The target is 7,8-dihydroneopterin aldolase.

Target sequence: MNDKIFLEGMRFYGYHGVLEAENEIGQIFLVDIYLTLDLKDAGESDSVFETVNYADVYEDVKEIMEGTPVNLLEHLAEHIAKRINSHYNRVMETRVRITKENPPIPGHYKGVGIEITRVNQS

Starting nanobody, numbered sequentially along the chain: QVQLVESGGGLVQAGGSLRLSCAASGYTSSIRTMGWFRQAPGKEREGVAAMNWNTGEPLYADSVKGRFTISRDKGKNTVYLQMDSLKPEDTATYYCAATSRFGFDSTDTQWGQGTQVTVSS

In silico complex, binder last:
């Protein structure tokens, strides 16, 4: 199955990280999400009732990203994937990418981040 | 948790009207969206109408637009479905649904027991 709903380029201001500057000053985190599910029924019926509402997904992500600061992007991504997999019956797999565009880390790059994929086993 | 009780189903001739009611009880402060689904024998359950509980903004399946009207009484925690110009194809068990989400594809959607609507030709 390769059908997906996606939310790309979500931007959240947060205080996550292990560095004091990250916890005190904060930064923008970019989140990209790809949900694997069967879109055939919704596509054939034109029914808003046969799919996952991405406004609900956005609110789930926002709640986690704007919640209590955590140390690791891996923890944020895991929490998001678990939340989505547990809340939406149609979702088969959740892929989460989180990027720090301007981390307080020496170097020349556009950003640093992580990406995980979690199969929904419910 | 929220408990939902539907009423108002029955037998009606084609072209007729019925009004369904669904009263919500329990932890009703959590409700964001309420709506109606239906299931005909041998078919999958399908969405009919939904309403944002706070704004009253309705949403309808294409098959019922212009014939069905969803409404609410927030004071009674009750949602209604006015069904006009009924057709034999509208024959189904109608289920009330409530959720703390905008959409109904989530594990926190609560369902009523259903009420039968039969439209004779």
């Amino acid at each position: 199955m390769n059908d997906k709903i996606f939310l790309e380029g979500m931007r959240f201001y947060g205080y996550h990280g292990v560095l004091e500057a990250e916890n005190e000053i904060g930064q923008i985190f970019l989140v990209d999400i790809y949900l694997t599910l069967d879109l055939k029924d919704a596509g054939e019926s034109d029914s808003v009732f046969e799919t996952v509402n991405y406004a609900d997904v956005y609110e789930d992500v926002k709640e986690i990203m704007e919640g209590t600061p955590v140390n690791l992007l891996e923890h944020l991504a895991e929490h998001i994937a678990k939340r989505i997999n547990s809340h939406y019956n149609r979702v088969m797999e959740t892929r989460v990418r989180i990027t720090k565009e301007n981390p307080p880390i020496p170097g020349h790059y556009k950003g640093v981040g992580i990406e995980i994929t979690r199969v929904n086993q419910s | 948790q929220v408990q939902l009780v539907e009423s108002g189903g029955g037998l009606v001739q084609a072209g007729g009207s019925l009004r369904l009611s669904c009263a919500a009880s329990g932890y009703t402060s959590s409700i964001r969206t309420m709506g109606w689904f239906r299931q005909a024998p041998g078919k999958e359950r399908e969405g009919v109408a939904a309403m944002n509980w706070n704004t009253g903004e309705p949403l309808y399946a294409d098959s019922v637009k212009g014939r069905f009207t969803i409404s609410r009484d927030k004071g009674k925690n009750t949602v209604y479905l006015q069904m006009d110009s009924l057709k034999p194809e509208d024959t189904a068990t109608y289920y009330c649904a409530a959720t703390s989400r905008f959409g109904f594809d989530s594990t926190d959607t609560q369902w009523g027991q259903g009420t039968q609507v039969t439209v004779s030709s």

All structures and effects on binding described here are a structure prediction model's estimates, not measurements.

## Trial 1

With L59F in CDR2 and F102L in CDR3, predicted binding is stronger. The starting nanobody has no reliable placement, but now its F59 rests against target V48, while its L102 lies against target N53 and hydrogen bonds through its backbone to target D56. An aromatic ring suits a nonpolar neighbor like valine, though either substitution could be responsible. Both enter the running best.

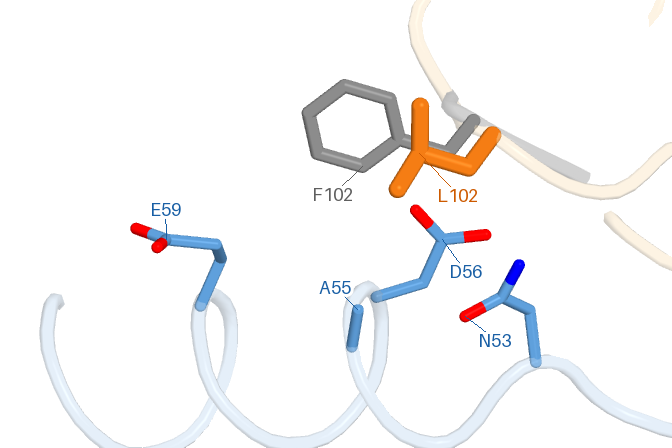
F102L near target N53, A55, D56 and E59, with the old side chain gray, the new one orange and target residues blue. These views use one predicted model apiece and draw its polar contacts as dashes; a bond that most other predictions lack is treated as absent in the text.

## Trial 2

D105F, in CDR3, is expected to reduce affinity. The aspartate contacts target V52, N89 and R90 and hydrogen bonds to the backbone of the last two. Phenylalanine has no polar group to offer, which may be why the model can no longer place the binder with confidence.

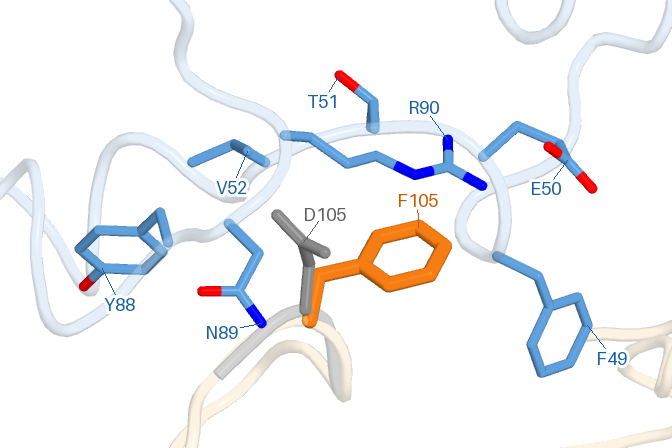
D105F with target F49, V52, N89 and R90.

## Trial 3

Computed binding goes down with F104Y/D105G in CDR3, and the pose becomes uncertain. Tyrosine adds a hydroxyl to the ring that sits against target F49, while glycine removes the side chain bonded to the backbone of target N89 and R90. Either could be costly.

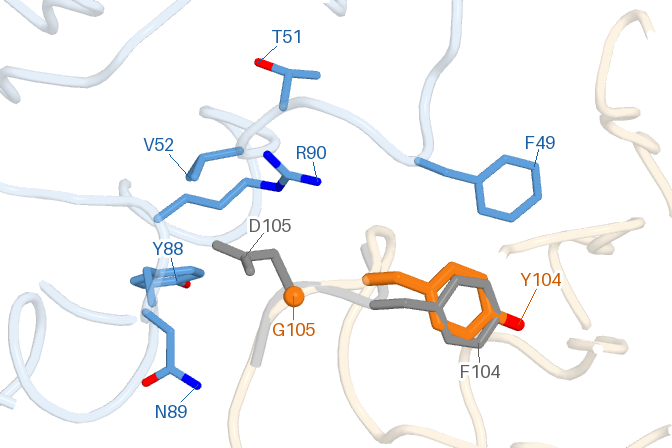
F104Y/D105G with target F49, V52, N89 and R90.

## Trial 4

R101K, also in CDR3, ranks lower and leaves no dependable pose. The arginine lies along target D56, forms a salt bridge with target D60 and hydrogen bonds to target H87. Lysine keeps the charge, so the loss suggests that arginine's reach and multiple hydrogen bond donors matter too.

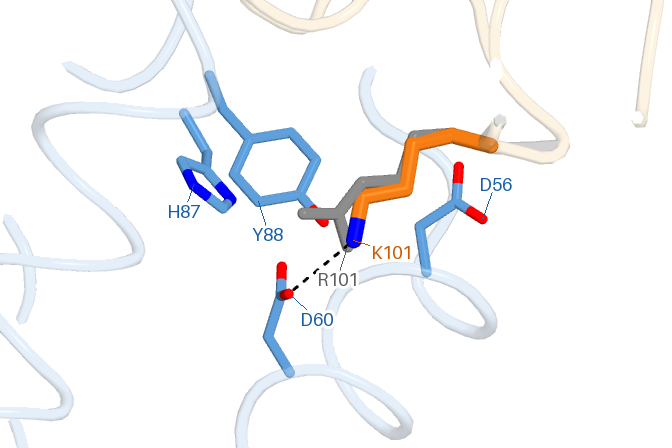
R101K with target D56, D60, H87 and Y88.

## Trial 5

Predicted binding is weaker with R101N, and the binder's position is unresolved. Asparagine is polar but short and neutral, so it cannot form the salt bridge to target D60 and probably cannot span the distance to target H87.

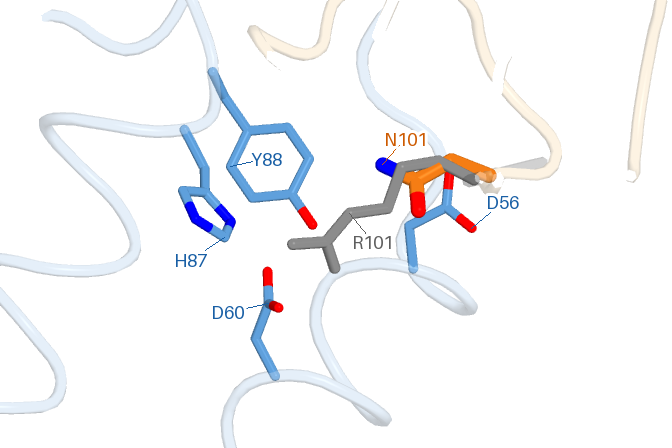
R101N with target D56, D60, H87 and Y88.

## Trial 6

F104L/D105Q leaves computed binding about the same. Leucine only grazes target F49, where phenylalanine makes fuller contact. Glutamine gives up the aspartate's contacts with target V52, N89 and R90, and instead leans on F49 and hydrogen bonds to its backbone.

Elsewhere, binder R101 gains packing with target H87, binder S106 meets target Y88, and binder T107 bonds to the backbone of target S86. Gains and losses may cancel, and the running best is unchanged.

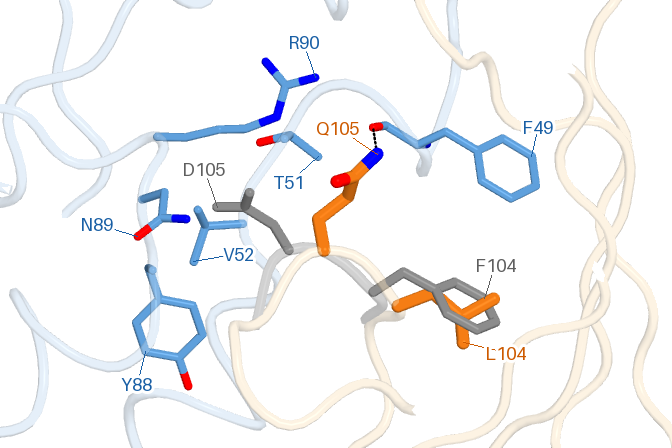
F104L/D105Q with target F49, V52, N89 and R90.

## Trial 7

F104Y/S106A, both in CDR3, ranks far lower, with no trustworthy pose. The serine has only a glancing contact with target H87, which does little to explain the drop. A tyrosine hydroxyl may be unwelcome near target F49, as trial 3 also hints, but neither trial isolates it.

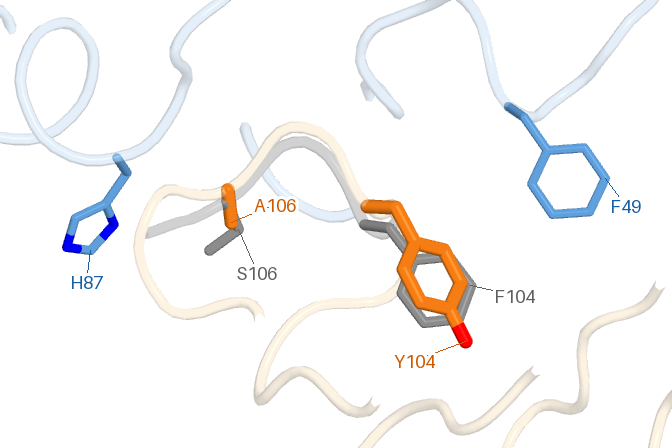
F104Y/S106A with target F49 and H87.

## Trial 8

F59R/G103Q is expected to reduce affinity sharply, and the model fails to settle on a pose. Arginine puts a charge where the phenylalanine meets nonpolar target V48. Glutamine adds bulk in CDR3 where the glycine backbone hydrogen bonds to target D56. Their effects cannot be separated.

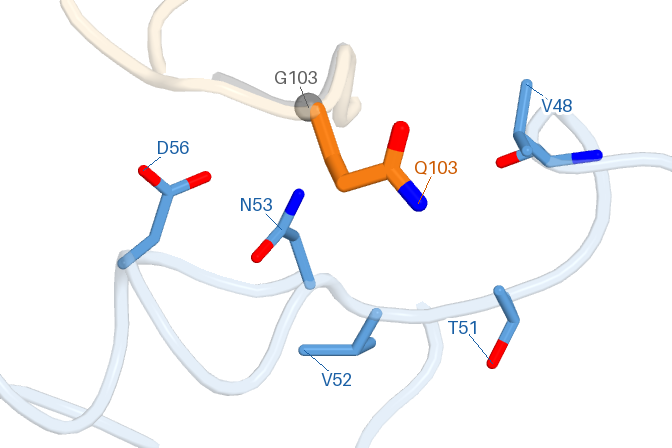
G103Q, laid onto the earlier design's pose, with target V48, N53 and D56.

## Trial 9

With G103T alone, computed binding goes down steeply and the placement turns unreliable. Threonine could in principle keep the backbone bond to target D56. Its branched side chain probably crowds this close approach or disfavors a loop shape that glycine allows.

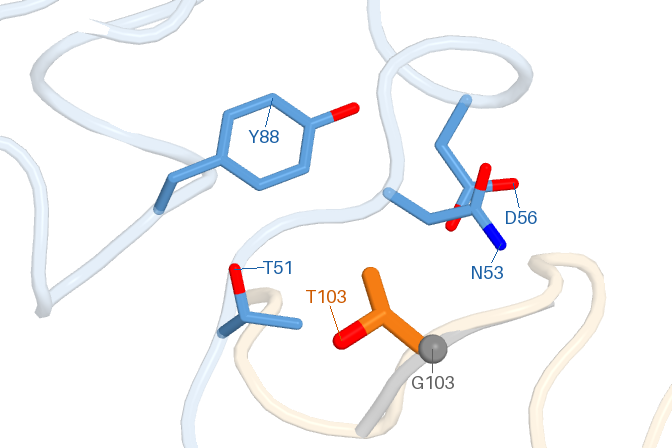
G103T with target T51, N53, D56 and Y88.

## Trial 10

Predicted binding is much weaker for T107D in CDR3, which yields no convincing pose. The threonine sits against target H87, and their backbones share a hydrogen bond. Aspartate may offer a poorer packing surface and bring a charge that is costly to shield from water.

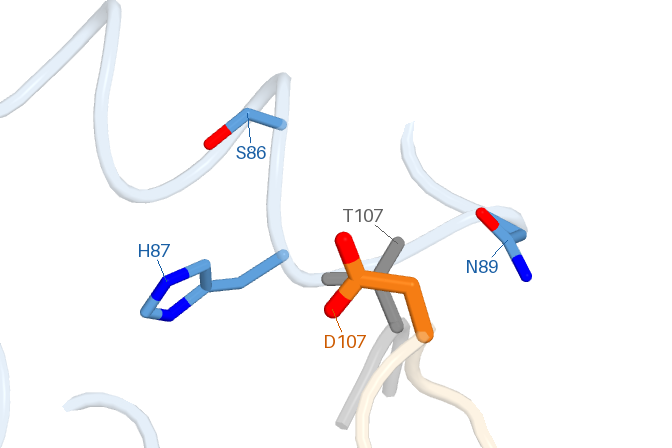
T107D with target S86, H87 and N89.

## Trial 11

T33N/D105Y is expected to enhance affinity. Binder position 33, in CDR1, has no consistent target contact before or after. At 105, tyrosine trades the aspartate's contacts with target N89 and R90 for packing against target D56 and Y88, while still touching target V52. It also hydrogen bonds to D56 and the backbone of target N53.

Binder F59 gains contact with target F49, and binder T107 replaces its backbone-to-backbone bond with another bond to the backbone of target H87. The contrast with D105F suggests that the tyrosine hydroxyl matters, although an indirect contribution from T33N remains possible. Both substitutions are carried forward.

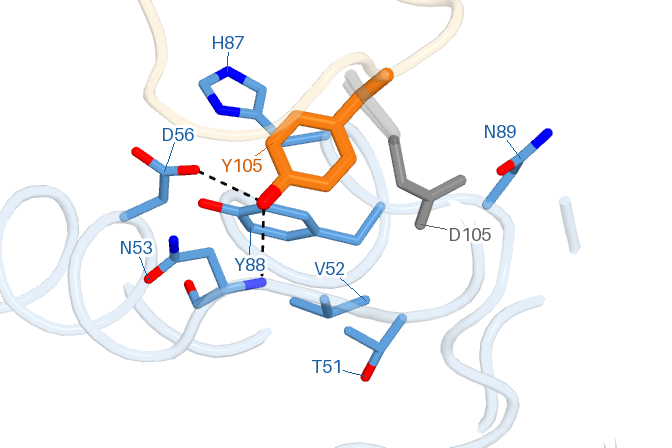
D105Y with target V52, N53, D56 and Y88.

## Trial 12

F59H/R101I ranks far lower, and the pose is no longer well defined. Histidine is smaller and more polar than the phenylalanine covering target S47, V48 and F49. Isoleucine cannot replace the arginine's salt bridge to target D60 or its hydrogen bonds to target H87 and Y88. Earlier results make R101I a likely contributor, without clearing F59H.

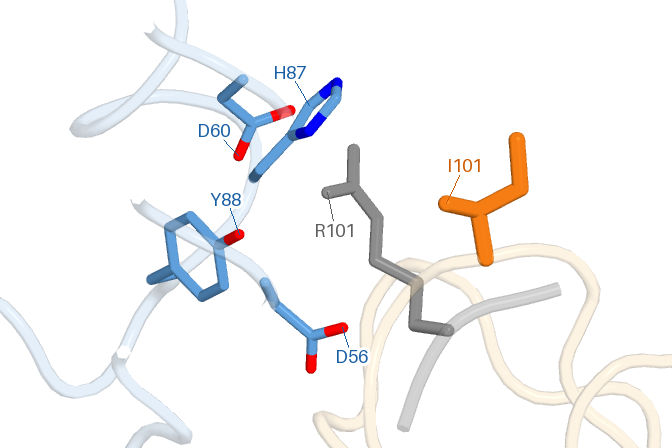
R101I, laid onto the earlier design's pose, with target D56, D60, H87 and Y88.

## Trial 13

Computed binding goes far down with R101M/Y105M, and no reliable placement emerges. Methionine has length but lacks both the charge that pairs with target D60 and the hydroxyl available to target N53 and D56. Losing either set of polar contacts could explain the result.

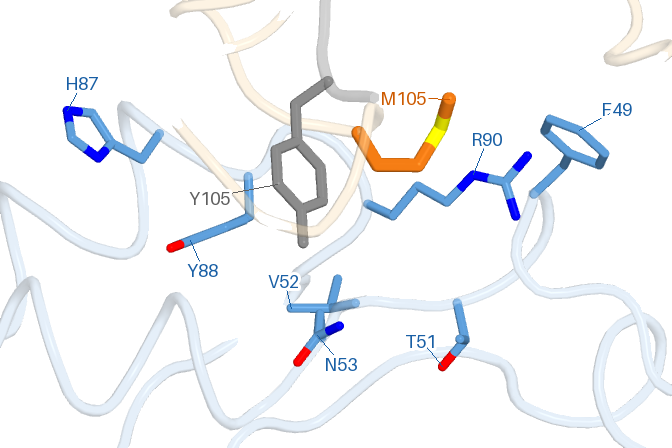
Y105M with target V52, N53, H87 and Y88.

## Trial 14

Predicted binding is stronger with T107Y, which joins the running best. Like threonine, tyrosine lies against target H87, but it hydrogen bonds to the histidine side chain instead of the backbone. The broader ring surface plausibly suits H87 well enough to outweigh two lost contacts, binder F59 with target F49 and binder Y105 with target V52.

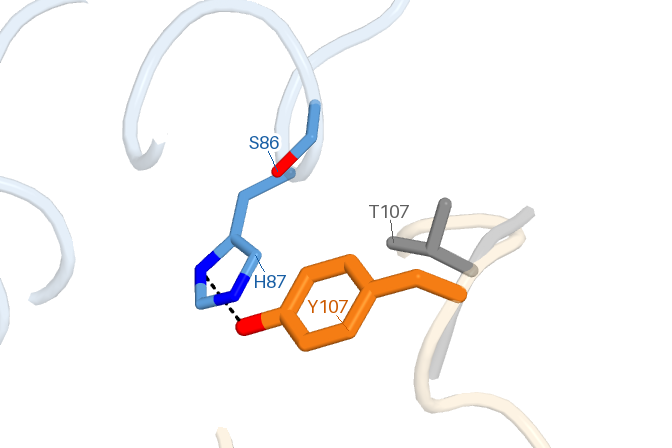
T107Y with target S86 and H87.

## Trial 15

R101F/Y107R is expected to reduce affinity greatly. Phenylalanine contacts target D56 and H87 but loses the salt bridge to target D60 and a hydrogen bond to the D56 backbone. Arginine at 107 leaves H87 for target S86, lying against it and bonding to its backbone. The new contacts apparently do not repay the old ones, though each substitution's share is unknown.

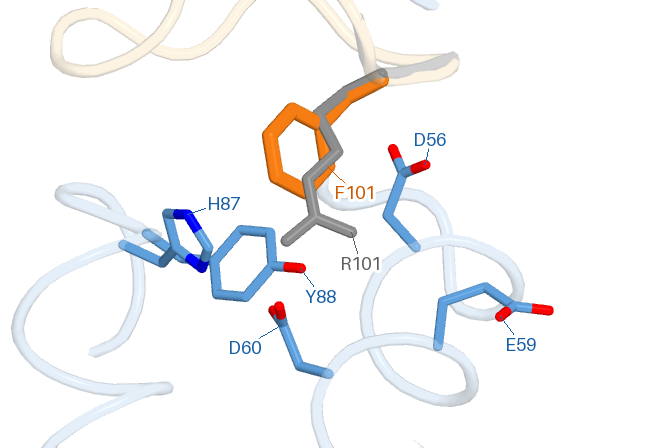
R101F with target D56, D60 and H87.

## Trial 16

F59W ranks lower. Where phenylalanine contacts only target V48, tryptophan spreads over target S47, V48 and F49 and hydrogen bonds to the backbone of target D46. These added contacts do not explain the decline, and they show that a larger footprint need not improve predicted binding.

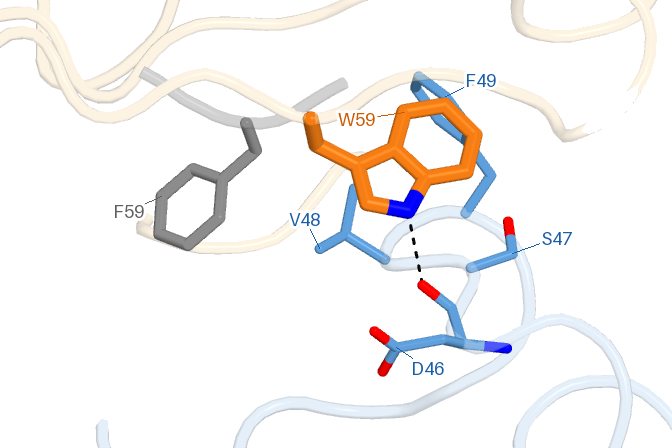
F59W with target D46, S47, V48 and F49.

## Trial 17

With R101K/F104V, predicted binding is far weaker and the pose is in doubt. Lysine, already unfavorable alone, replaces the arginine that engages target D56 and D60. Valine offers target F49 much less surface than phenylalanine, which may add to the loss.

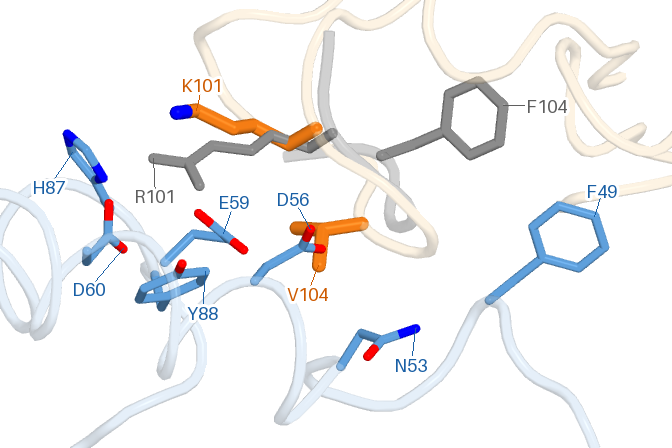
R101K/F104V, laid onto the earlier design's pose, with target F49, D56 and D60.

## The resulting design

The best design overall comes from trial 14 and carries T33N/L59F/F102L/D105Y/T107Y. It ranks far higher than the start, although its predicted interface is only moderately confident.

Final sequence: QVQLVESGGGLVQAGGSLRLSCAASGYTSSIRNMGWFRQAPGKEREGVAAMNWNTGEPFYADSVKGRFTISRDKGKNTVYLQMDSLKPEDTATYYCAATSRLGFYSYDTQWGQGTQVTVSS

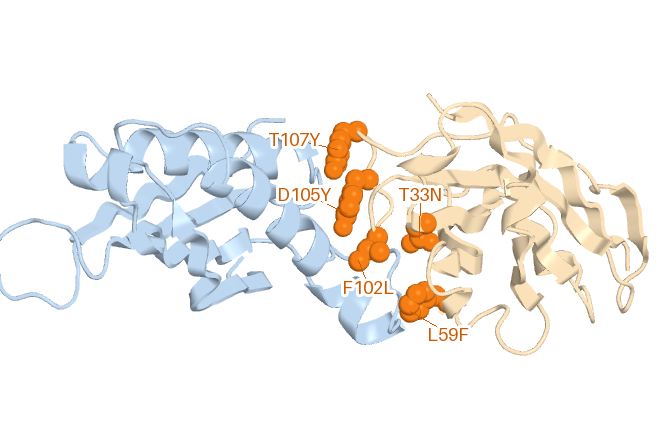
The final complex, with the target pale blue, the binder pale orange and side chains that differ from the start as orange spheres.

## What this target wants

The predictions favor a CDR3 that combines precise polar contacts with aromatic packing. Target D56 is central, contacting binder R101, L102, G103 and Y105. Arginine is preferred at 101, where it also pairs with target D60, and every design replacing it ranks lower, even with lysine. Glycine is favored at 103, probably to leave room for the backbone near D56. Leucine at 102 lies against target N53, though its benefit is not isolated.

Tyrosine is the preferred residue at binder 105, bonding to target N53 and D56 while resting against Y88, and at binder 107, facing target H87. Between them, binder S106 hydrogen bonds to target N89.

The nonpolar patch at target V48 and F49 appears to suit hydrophobic partners. Binder F59 covers V48, while F104, framework F37 and CDR2 A50 meet F49. Leucine at 104 is tolerated alongside D105Q.

The clearest substitutions to avoid are replacements of R101, threonine at 103, phenylalanine at 105, aspartate at 107 and tryptophan at 59. Polar residues at 59 and tyrosine or valine at 104 also look unfavorable, but that evidence comes only from paired substitutions.